# Antibody Fv mutations against YaaA

The target was the S4 domain-containing protein YaaA from the Terrabacteria group. The site spanned its C-terminal strand, a neighbouring helix and a charged surface beside them. All structures and binding outcomes here were computed, and none came from an assay.

Target sequence: MEKITTEYITLQQFLKFSGIAQTGGEAKIFVKEKEIYVNDEKENRRGRKLYPGDKVKVDGKTFEVL

Starting Fv: VH: QVQLQESGPGLVKPSQTLSLTCTVSGYSISSYYVWNWIRQHPGKGLEWIGYIDRSGSTNYNPSLKSRVTISRDTSKNQFSLKLSSVTAADTAVYYCARDTLRSWYWGQGTLVTVSS VL: DVVMTQSPLSLPVTLGQPASISCRSSQSFLNGYVAALVEWFQQRPGQSPRLLIYGTSSRASGVPDRFSGSGSGTDFTLKISRVEAEDVGVYYCYQSLQTPFTFGQGTKLEIK

This is the structural model for those sequences.
């Protein structure tokens, strides 16, 4: 198990790391097309910074950034 | 305040189609995350059936996928469950539910009995 | 499918005493950068489920502070520090890591 070593990951990176998107190109598309909520706020920016403890809901799935 | 209310026949004959509607008030089904159907078998636990999202895309429990259809009518602010070819194993209390990160809104549940 | 295994399935507790419910997943909820979260629901007799704990450890609105959640990886726990009569019911853990979303079998909490 590897922990995040940077201050944040972007929403686009999250979609890849979570397995929702298989490629960066797919993640780029999904950010615009899927209903994504960060800490209960709708989010559609691929560069949205996600910090440890942030919670993301997408496709009925709930994740926490480590 | 958000309220969800299930409606539909409480008794369904084997091999028929179970059909339920969830009427949502206080919020638009077009503006919320996902809209779930969940059931609870008598004396047993909860089973997720599937959801429909605000765009109309669906995702179903693979164990039920061949028999299940979830749909919506945005003009009536309703979403519905159809489960075909029912057997006694489908007897359960059926719930509709909306989930967000910090809260879930559940309907009151409706018992559907499959019996000849 | 991710299987959520609860123990115990039946939990008789004396009023005022602590209670603990375990939930184990068949797959790890960690992948280095993100973790899937566990929710806990309470279902009182004759009622619909209600959310107690979201995000593994956060209490939902209106939930007394005697309820707490913890865990990571495959092992998750719901604790009640001092059981009250209103806590009678069935408790379920829930995963949304992948479809089908699954619940634990339920733990029936009773006052003995």
């Amino acid at each position: 198990m590897e922990k995040i070593t940077t201050e944040y990951i972007t929403l686009q990176q999250f979609l890849k790391f979570s397995g929702i998107a298989q490629t960066g190109g797919e993640a780029k598309i999904f950010v615009k097309e899927k209903e994504i909520y960060v800490n209960d706020e709708k989010e559609n920016r691929r560069g949205r910074k996600l910090y440890p403890g942030d919670k993301v809901k997408v496709d009925g799935k709930t994740f926490e950034v480590l | 305040q958000v309220q969800l209310q299930e409606s539909g026949p409480g008794l369904v004959k084997p091999s028929q189609t179970l059909s339920l509607t969830c009427t949502v008030s206080g919020y638009s089904i077009s503006s919320y995350y996902v809209w779930n159907w969940i059931r609870q078998h008598p004396g047993k636990g909860l089973e997720w059936i599937g959801y429909i999202d605000r765009s109309g895309s669906t995702n179903y429990n693979p164990s039920l996928k061949s028999r299940v259809t979830i749909s919506r009518d945005t003009s009536k602010n309703q979403f519905s469950l159809k489960l075909s070819s029912v057997t006694a194993a489908d007897t359960a209390v059926y719930y509709c539910a909306r989930d967000t990160l910090r809260s879930w809104y559940w309907g009151q549940g409706t018992l559907v009995t499959v019996s000849s | 499918d991710v299987v959520m295994t609860q123990s115990p399935l039946s939990l008789p507790v004396t009023l005022g005493q602590p209670a603990s419910i375990s939930c184990r997943s068949s797959q790890s909820f960690l992948n280095g950068y993100v973790a899937a979260l566990v929710e806990w629901f309470q279902q009182r007799p004759g009622q619909s489920p209600r959310l107690l704990i979201y995000g593994t450890s956060s209490r939902a609105s209106g939930v007394p502070d005697r309820f707490s959640g913890s865990g990571s990886g495959t092992d998750f726990t719901l604790k009640i520090s001092r059981v009250e009569a209103e806590d009678v019911g069935v408790y379920y853990c829930y995963q949304s890591l992948q479809t089908p979303f699954t619940f634990g079998q339920g733990t029936k909490l009773e006052i003995k």

HC and LC mark the binder's heavy and light chains, each numbered sequentially, and unmarked residues belong to the target. At the start, LC A35 and LC L37 made backbone hydrogen bonds to E64 and T62, while LC V34 packed against F14, S18 and F63. The HC met E35, Y37, D40 and K57.

## Step 1: HC L to N at position 101

This mutation was expected to hurt binding, and the starting design remained the current lead. HC L101 had rested against N39, D40 and K55, but the variant could not be placed reliably. A shorter, polar amide may have covered this surface less well than leucine.

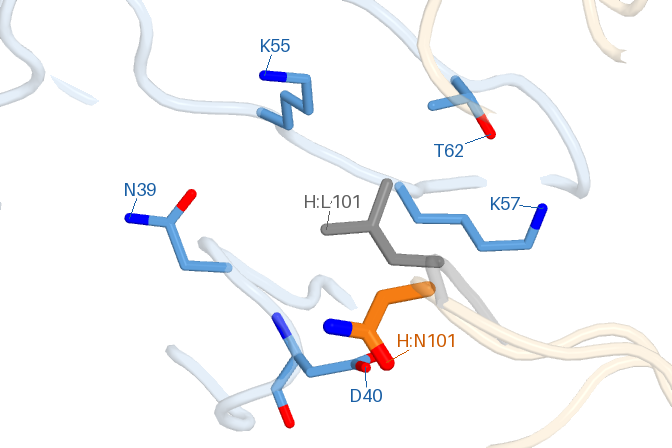
HC L to N at position 101, overlaid on the earlier pose near N39, D40 and K55, with the old side chain gray, the new one orange and the target blue. Here and below, any dashes link polar atoms that lie close in one sampled model; a bond that most other predictions lack is treated as absent in the text.

## Step 2: HC D to R at position 53, LC Y to R at position 33

The two arginines were expected to help, and both entered the current lead. HC D53 had made no lasting contact, whereas HC R53 formed a salt bridge with D59, despite lying near the positive K34. LC R33 kept the tyrosine's F17 contact and backbone bond to L66 but lost I4. The salt bridge was a plausible source of the gain, though neither mutation was tested alone.

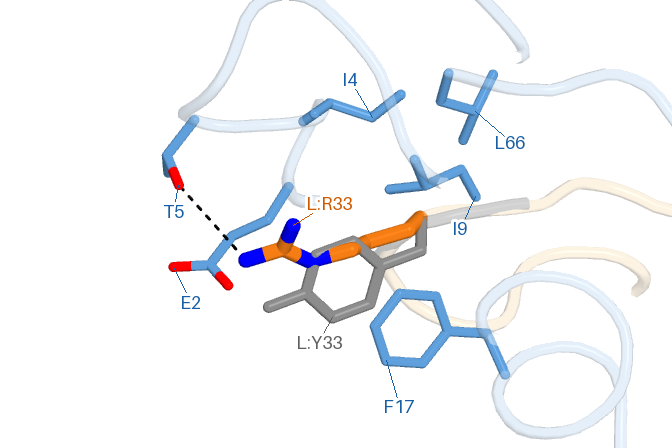
LC Y to R at position 33, with I4, F17 and L66.

## Step 3: LC R to S at position 33, LC A to P at position 35

Together these were expected to hurt badly, and they were dropped. No dependable pose emerged. Proline lacks the amide hydrogen that LC A35 could offer in pairing with E64, and serine may have been too short to replace LC R33 against F17.

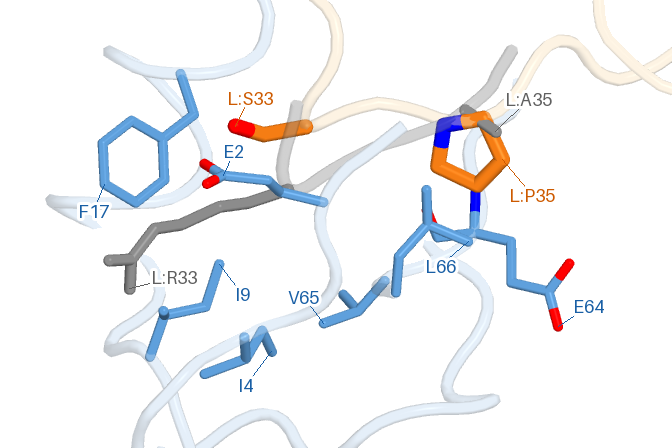
LC R to S at position 33 and A to P at position 35, overlaid on the earlier pose near F17, E64 and L66.

## Step 4: HC Y to M at position 32, LC G to S at position 32

This pair was expected to hurt severely and was discarded. HC Y32 had lain against Y37, while LC G32 only grazed L66. The variant's placement was uncertain, and those modest contacts did not explain so large a loss.

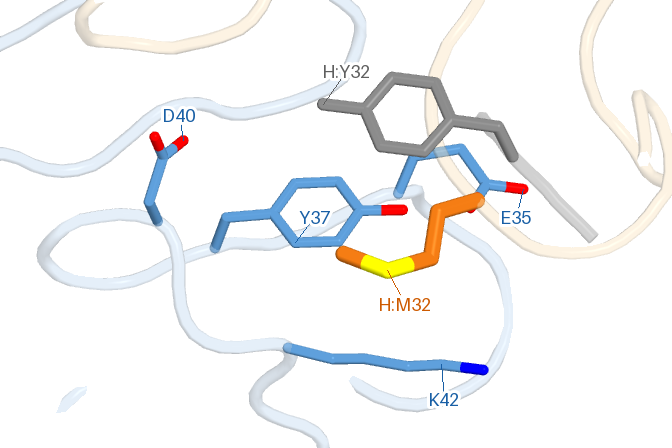
HC Y to M at position 32, with E35, Y37 and K42.

## Step 5: HC Y to V at position 32, LC A to W at position 36

The combination was expected to hurt, so the current lead stood. HC V32 still met Y37 and also reached K42. LC A36 had packed against F63, but tryptophan only brushed T62 and F63, perhaps because its large ring could not settle into the same space.

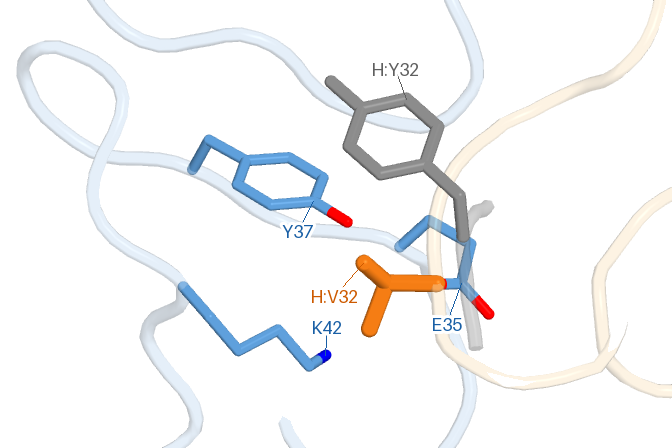
HC Y to V at position 32, with Y37 and K42.

## Step 6: HC Y to T at position 33, LC R to K at position 33

These mutations were expected to hurt and were not kept. HC Y33 had covered E35, Y37 and D59, whereas the smaller threonine made just a backbone bond to E35. LC K33 preserved the F17 and L66 contacts. Lost HC packing seemed the likelier cause, despite new contacts from HC Y32 and HC T100.

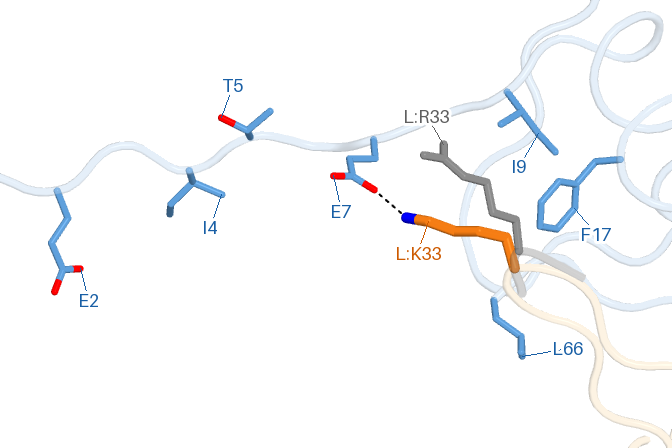
LC R to K at position 33, with F17 and L66.

## Step 7: HC Y to W at position 51

Tryptophan here was expected to help, and it joined the current lead. Like tyrosine, it packed on D59 and hydrogen-bonded to that residue's backbone. Nearby, HC R53 gained a salt bridge with E33 and contact with E35. The broader ring may have seated this loop better against the acidic patch.

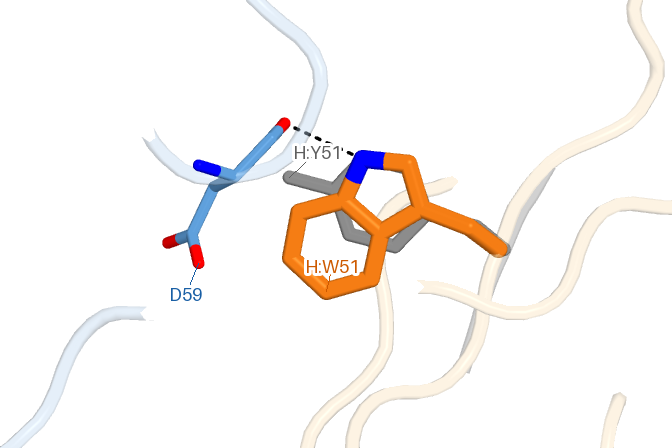
HC Y to W at position 51, with D59.

## Step 8: HC D to Y at position 99, LC S to H at position 96

The two larger side chains were expected to hurt greatly and were left behind. HC D99 had formed a salt bridge with K57, and LC S96 had hydrogen-bonded to G60 and T62. The variant had no reliable pose. Either ring could have crowded a site previously filled by a small polar residue.

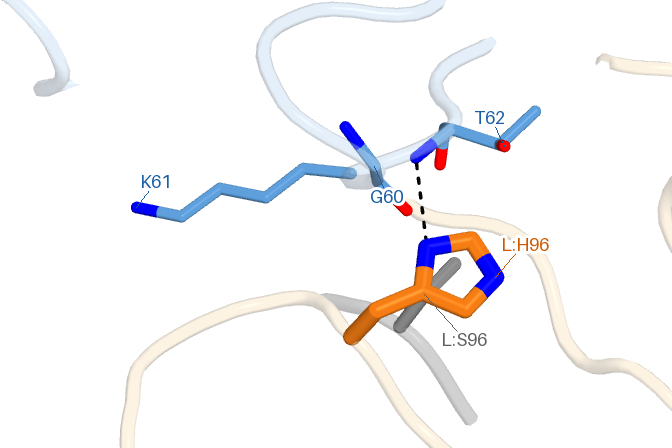
LC S to H at position 96, with G60, K61 and T62.

## Step 9: LC R to M at position 33

Methionine was expected to hurt, so arginine stayed. LC M33 retained the F17 packing and L66 backbone bond and added I4, so lost contacts did not explain the result. Positive charge may have been useful near the target's acidic N-terminal residues.

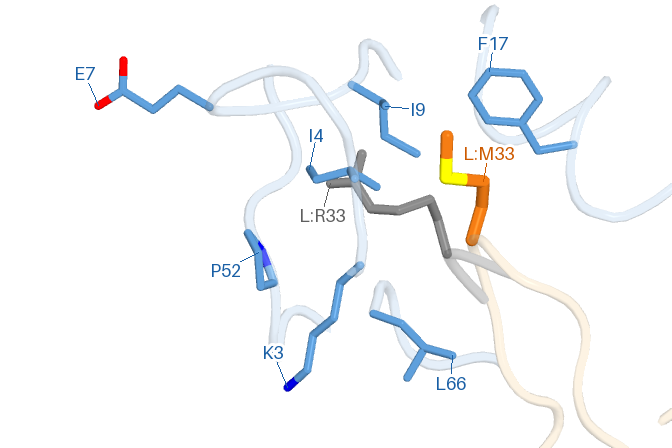
LC R to M at position 33, with I4, E7, F17 and L66.

## Step 10: HC Y to G at position 27, LC F to V at position 101

This variant was expected to hurt binding sharply and was set aside. Its position on the target was unresolved. LC F101 had covered G60 and K61, which valine might not reach. HC Y27 had only skimmed K42, but glycine could have loosened its loop.

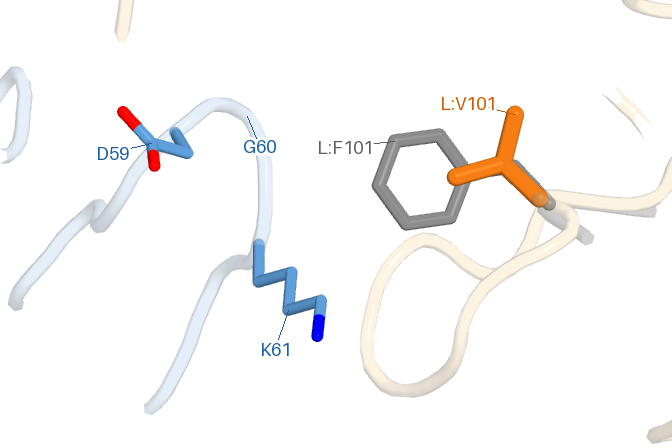
LC F to V at position 101, with D59, G60 and K61.

## Step 11: LC G to Y at position 32, LC L to K at position 97

These mutations were expected to help greatly, and both passed into the current lead. Where glycine had grazed L66, LC Y32 packed against F17. LC K97, like leucine, scarcely met K61 and F63. Elsewhere, LC S96 gained packing on K61, HC R53 lost its E33 salt bridge and LC V34 left F63. The aromatic contact was an attractive explanation, but its contribution was not isolated.

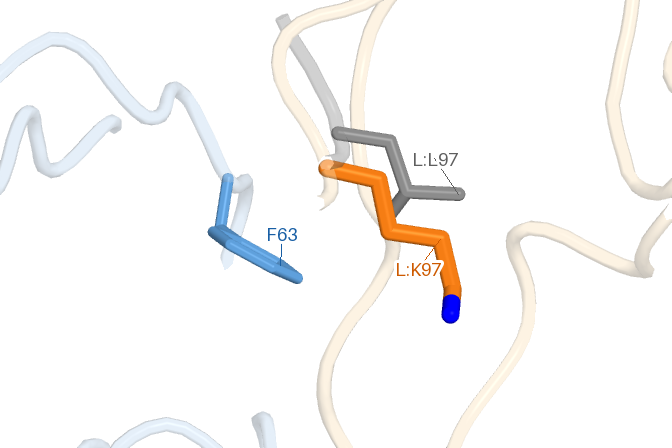
LC L to K at position 97, with F63.

## Step 12: LC Y to N at position 32, LC A to I at position 36

The pair was expected to hurt considerably and went no further. LC N32 gave up F17 for glancing contacts with K3 and L66. LC I36 lost alanine's packing on F63, as tryptophan had. Either loss of hydrophobic contact could have contributed.

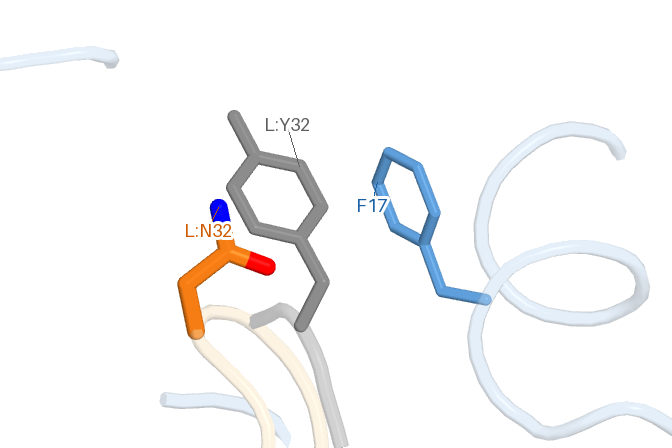
LC Y to N at position 32, with F17.

## Step 13: LC A to S at position 35, LC K to M at position 97

Jointly these were expected to hurt, leaving the current lead in place. LC S35 kept alanine's E64 and L66 contacts, and LC M97 packed on F63 more closely than lysine had. However, LC S96 lost its G60 bond and K61 packing, suggesting a less favorable fit at that turn.

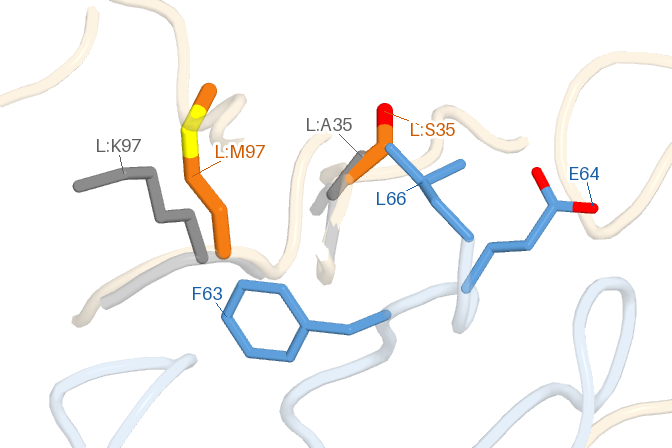
LC A to S at position 35 and K to M at position 97, with F63, E64 and L66.

## Step 14: HC Y to K at position 33, LC R to K at position 33

The two lysines were expected to make little difference and were not adopted. HC K33 still packed on Y37, unlike the earlier threonine, while its backbone bond moved from Y37 to E35. LC R33 by now reached E7 through a salt bridge and touched I9. Lysine traded those for contacts along E2 to T5, keeping F17 and L66. Gains and losses may have balanced.

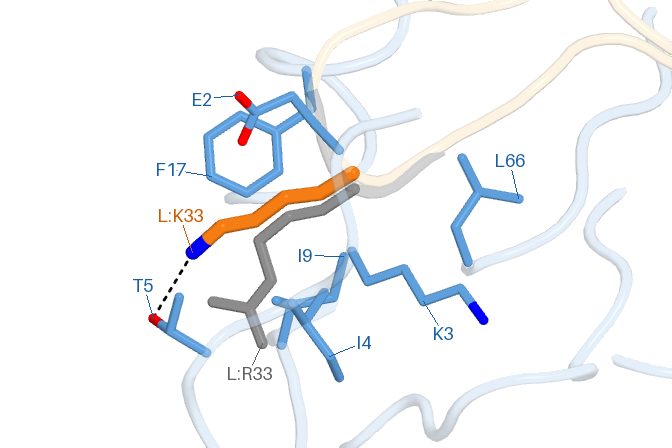
LC R to K at position 33, with E2, I4, T5, F17 and L66.

## Step 15: HC D to N at position 99

Asparagine was expected neither to help nor to hurt, and aspartate was retained. The K57 salt bridge dwindled to a faint contact. That charge pair apparently added little, as can happen when water competes for both partners.

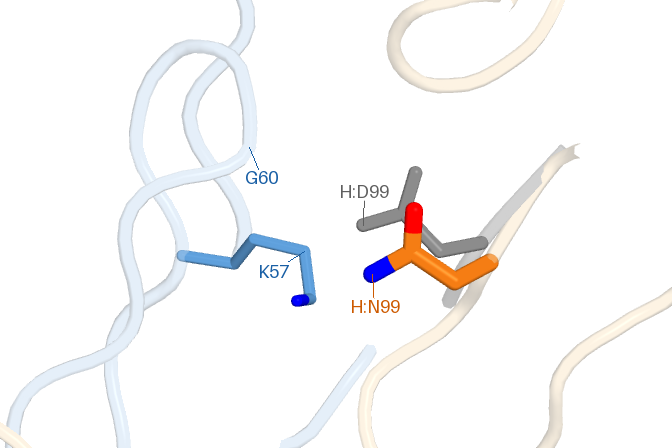
HC D to N at position 99, with K57 and G60.

## Step 16: LC N to A at position 31

This mutation was expected to leave binding about the same and was not carried forward. LC N31 had hydrogen-bonded to the backbone of F17 and S18, while alanine only brushed F17 and L66. Those bonds appeared dispensable.

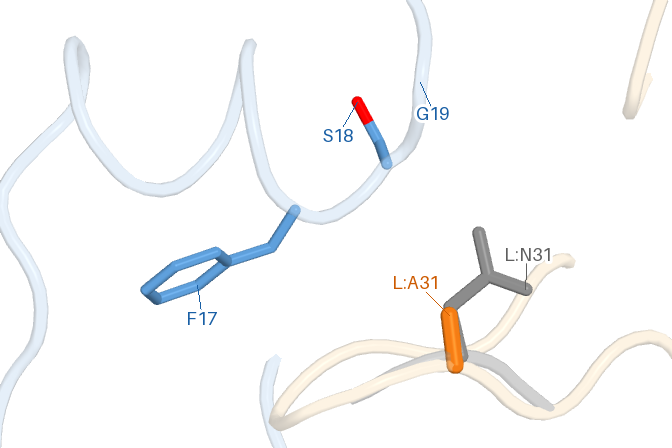
LC N to A at position 31, with F17, S18 and G19.

## Step 17: HC Y to D at position 32, HC D to S at position 99

No real effect was expected from this pair, and the current lead was unchanged. HC D32 lost tyrosine's K42 contacts and sat near the like-charged E35, but it kept its packing on Y37 and added a hydrogen bond there. HC S99 gave up the K57 salt bridge, again suggesting that it mattered little.

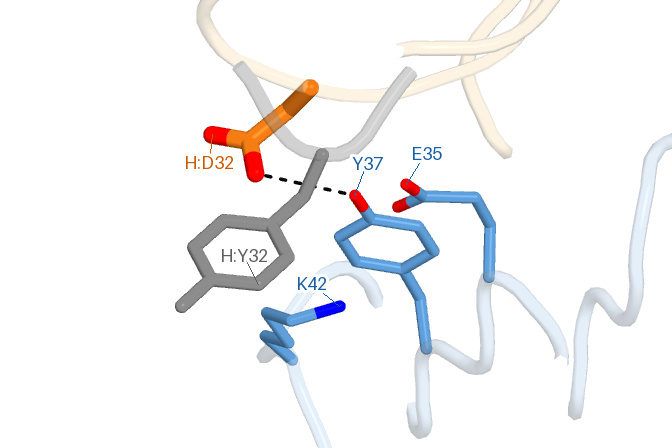
HC Y to D at position 32, with E35, Y37 and K42.

## The final design

The best design came from step 11 and carried HC W51, HC R53, LC Y32, LC R33 and LC K97. It was predicted to bind far better than the start, with a confidently modelled interface.

Final Fv: VH: QVQLQESGPGLVKPSQTLSLTCTVSGYSISSYYVWNWIRQHPGKGLEWIGWIRRSGSTNYNPSLKSRVTISRDTSKNQFSLKLSSVTAADTAVYYCARDTLRSWYWGQGTLVTVSS VL: DVVMTQSPLSLPVTLGQPASISCRSSQSFLNYRVAALVEWFQQRPGQSPRLLIYGTSSRASGVPDRFSGSGSGTDFTLKISRVEAEDVGVYYCYQSKQTPFTFGQGTKLEIK

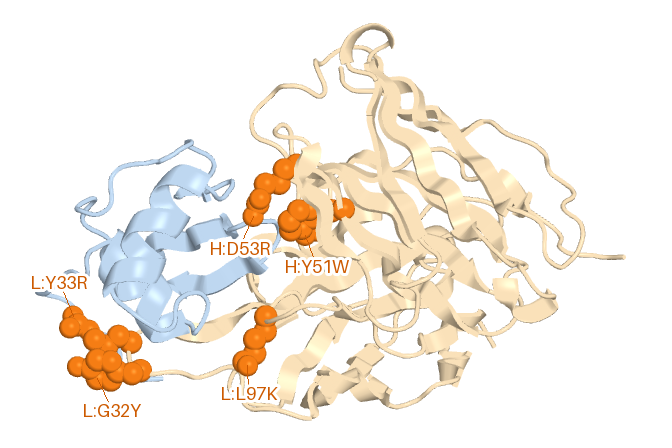
The final complex, with the target pale blue, the binder pale orange and side chains that differ from the start as orange spheres.

## What the target wanted

The predictions favored an LC loop paired with the target's C-terminal strand, using the backbones of LC R33, A35 and L37 against L66, E64 and T62. Around F17, they favored aromatic LC Y32, hydrophobic LC V34 and a long, positive side chain at LC 33. Small LC A36 suited F63, while small, polar LC S96 and aromatic LC F101 suited the G60 to T62 turn.

On the HC, the preferred arrangement put tryptophan at 51 and arginine at 53 against D59, a long or aromatic side chain at 33 against Y37, and leucine at 101 against N39 and K55. The hydrogen bonds of LC N31 and the salt bridge of HC D99 appeared optional.

Asparagine at HC 101 and methionine at LC 33 were each disfavored alone. Proline at LC 35, bulk at LC 36, rings at LC 96 or HC 99, and a smaller residue at LC 101 also looked best avoided, though that evidence came only from paired mutations.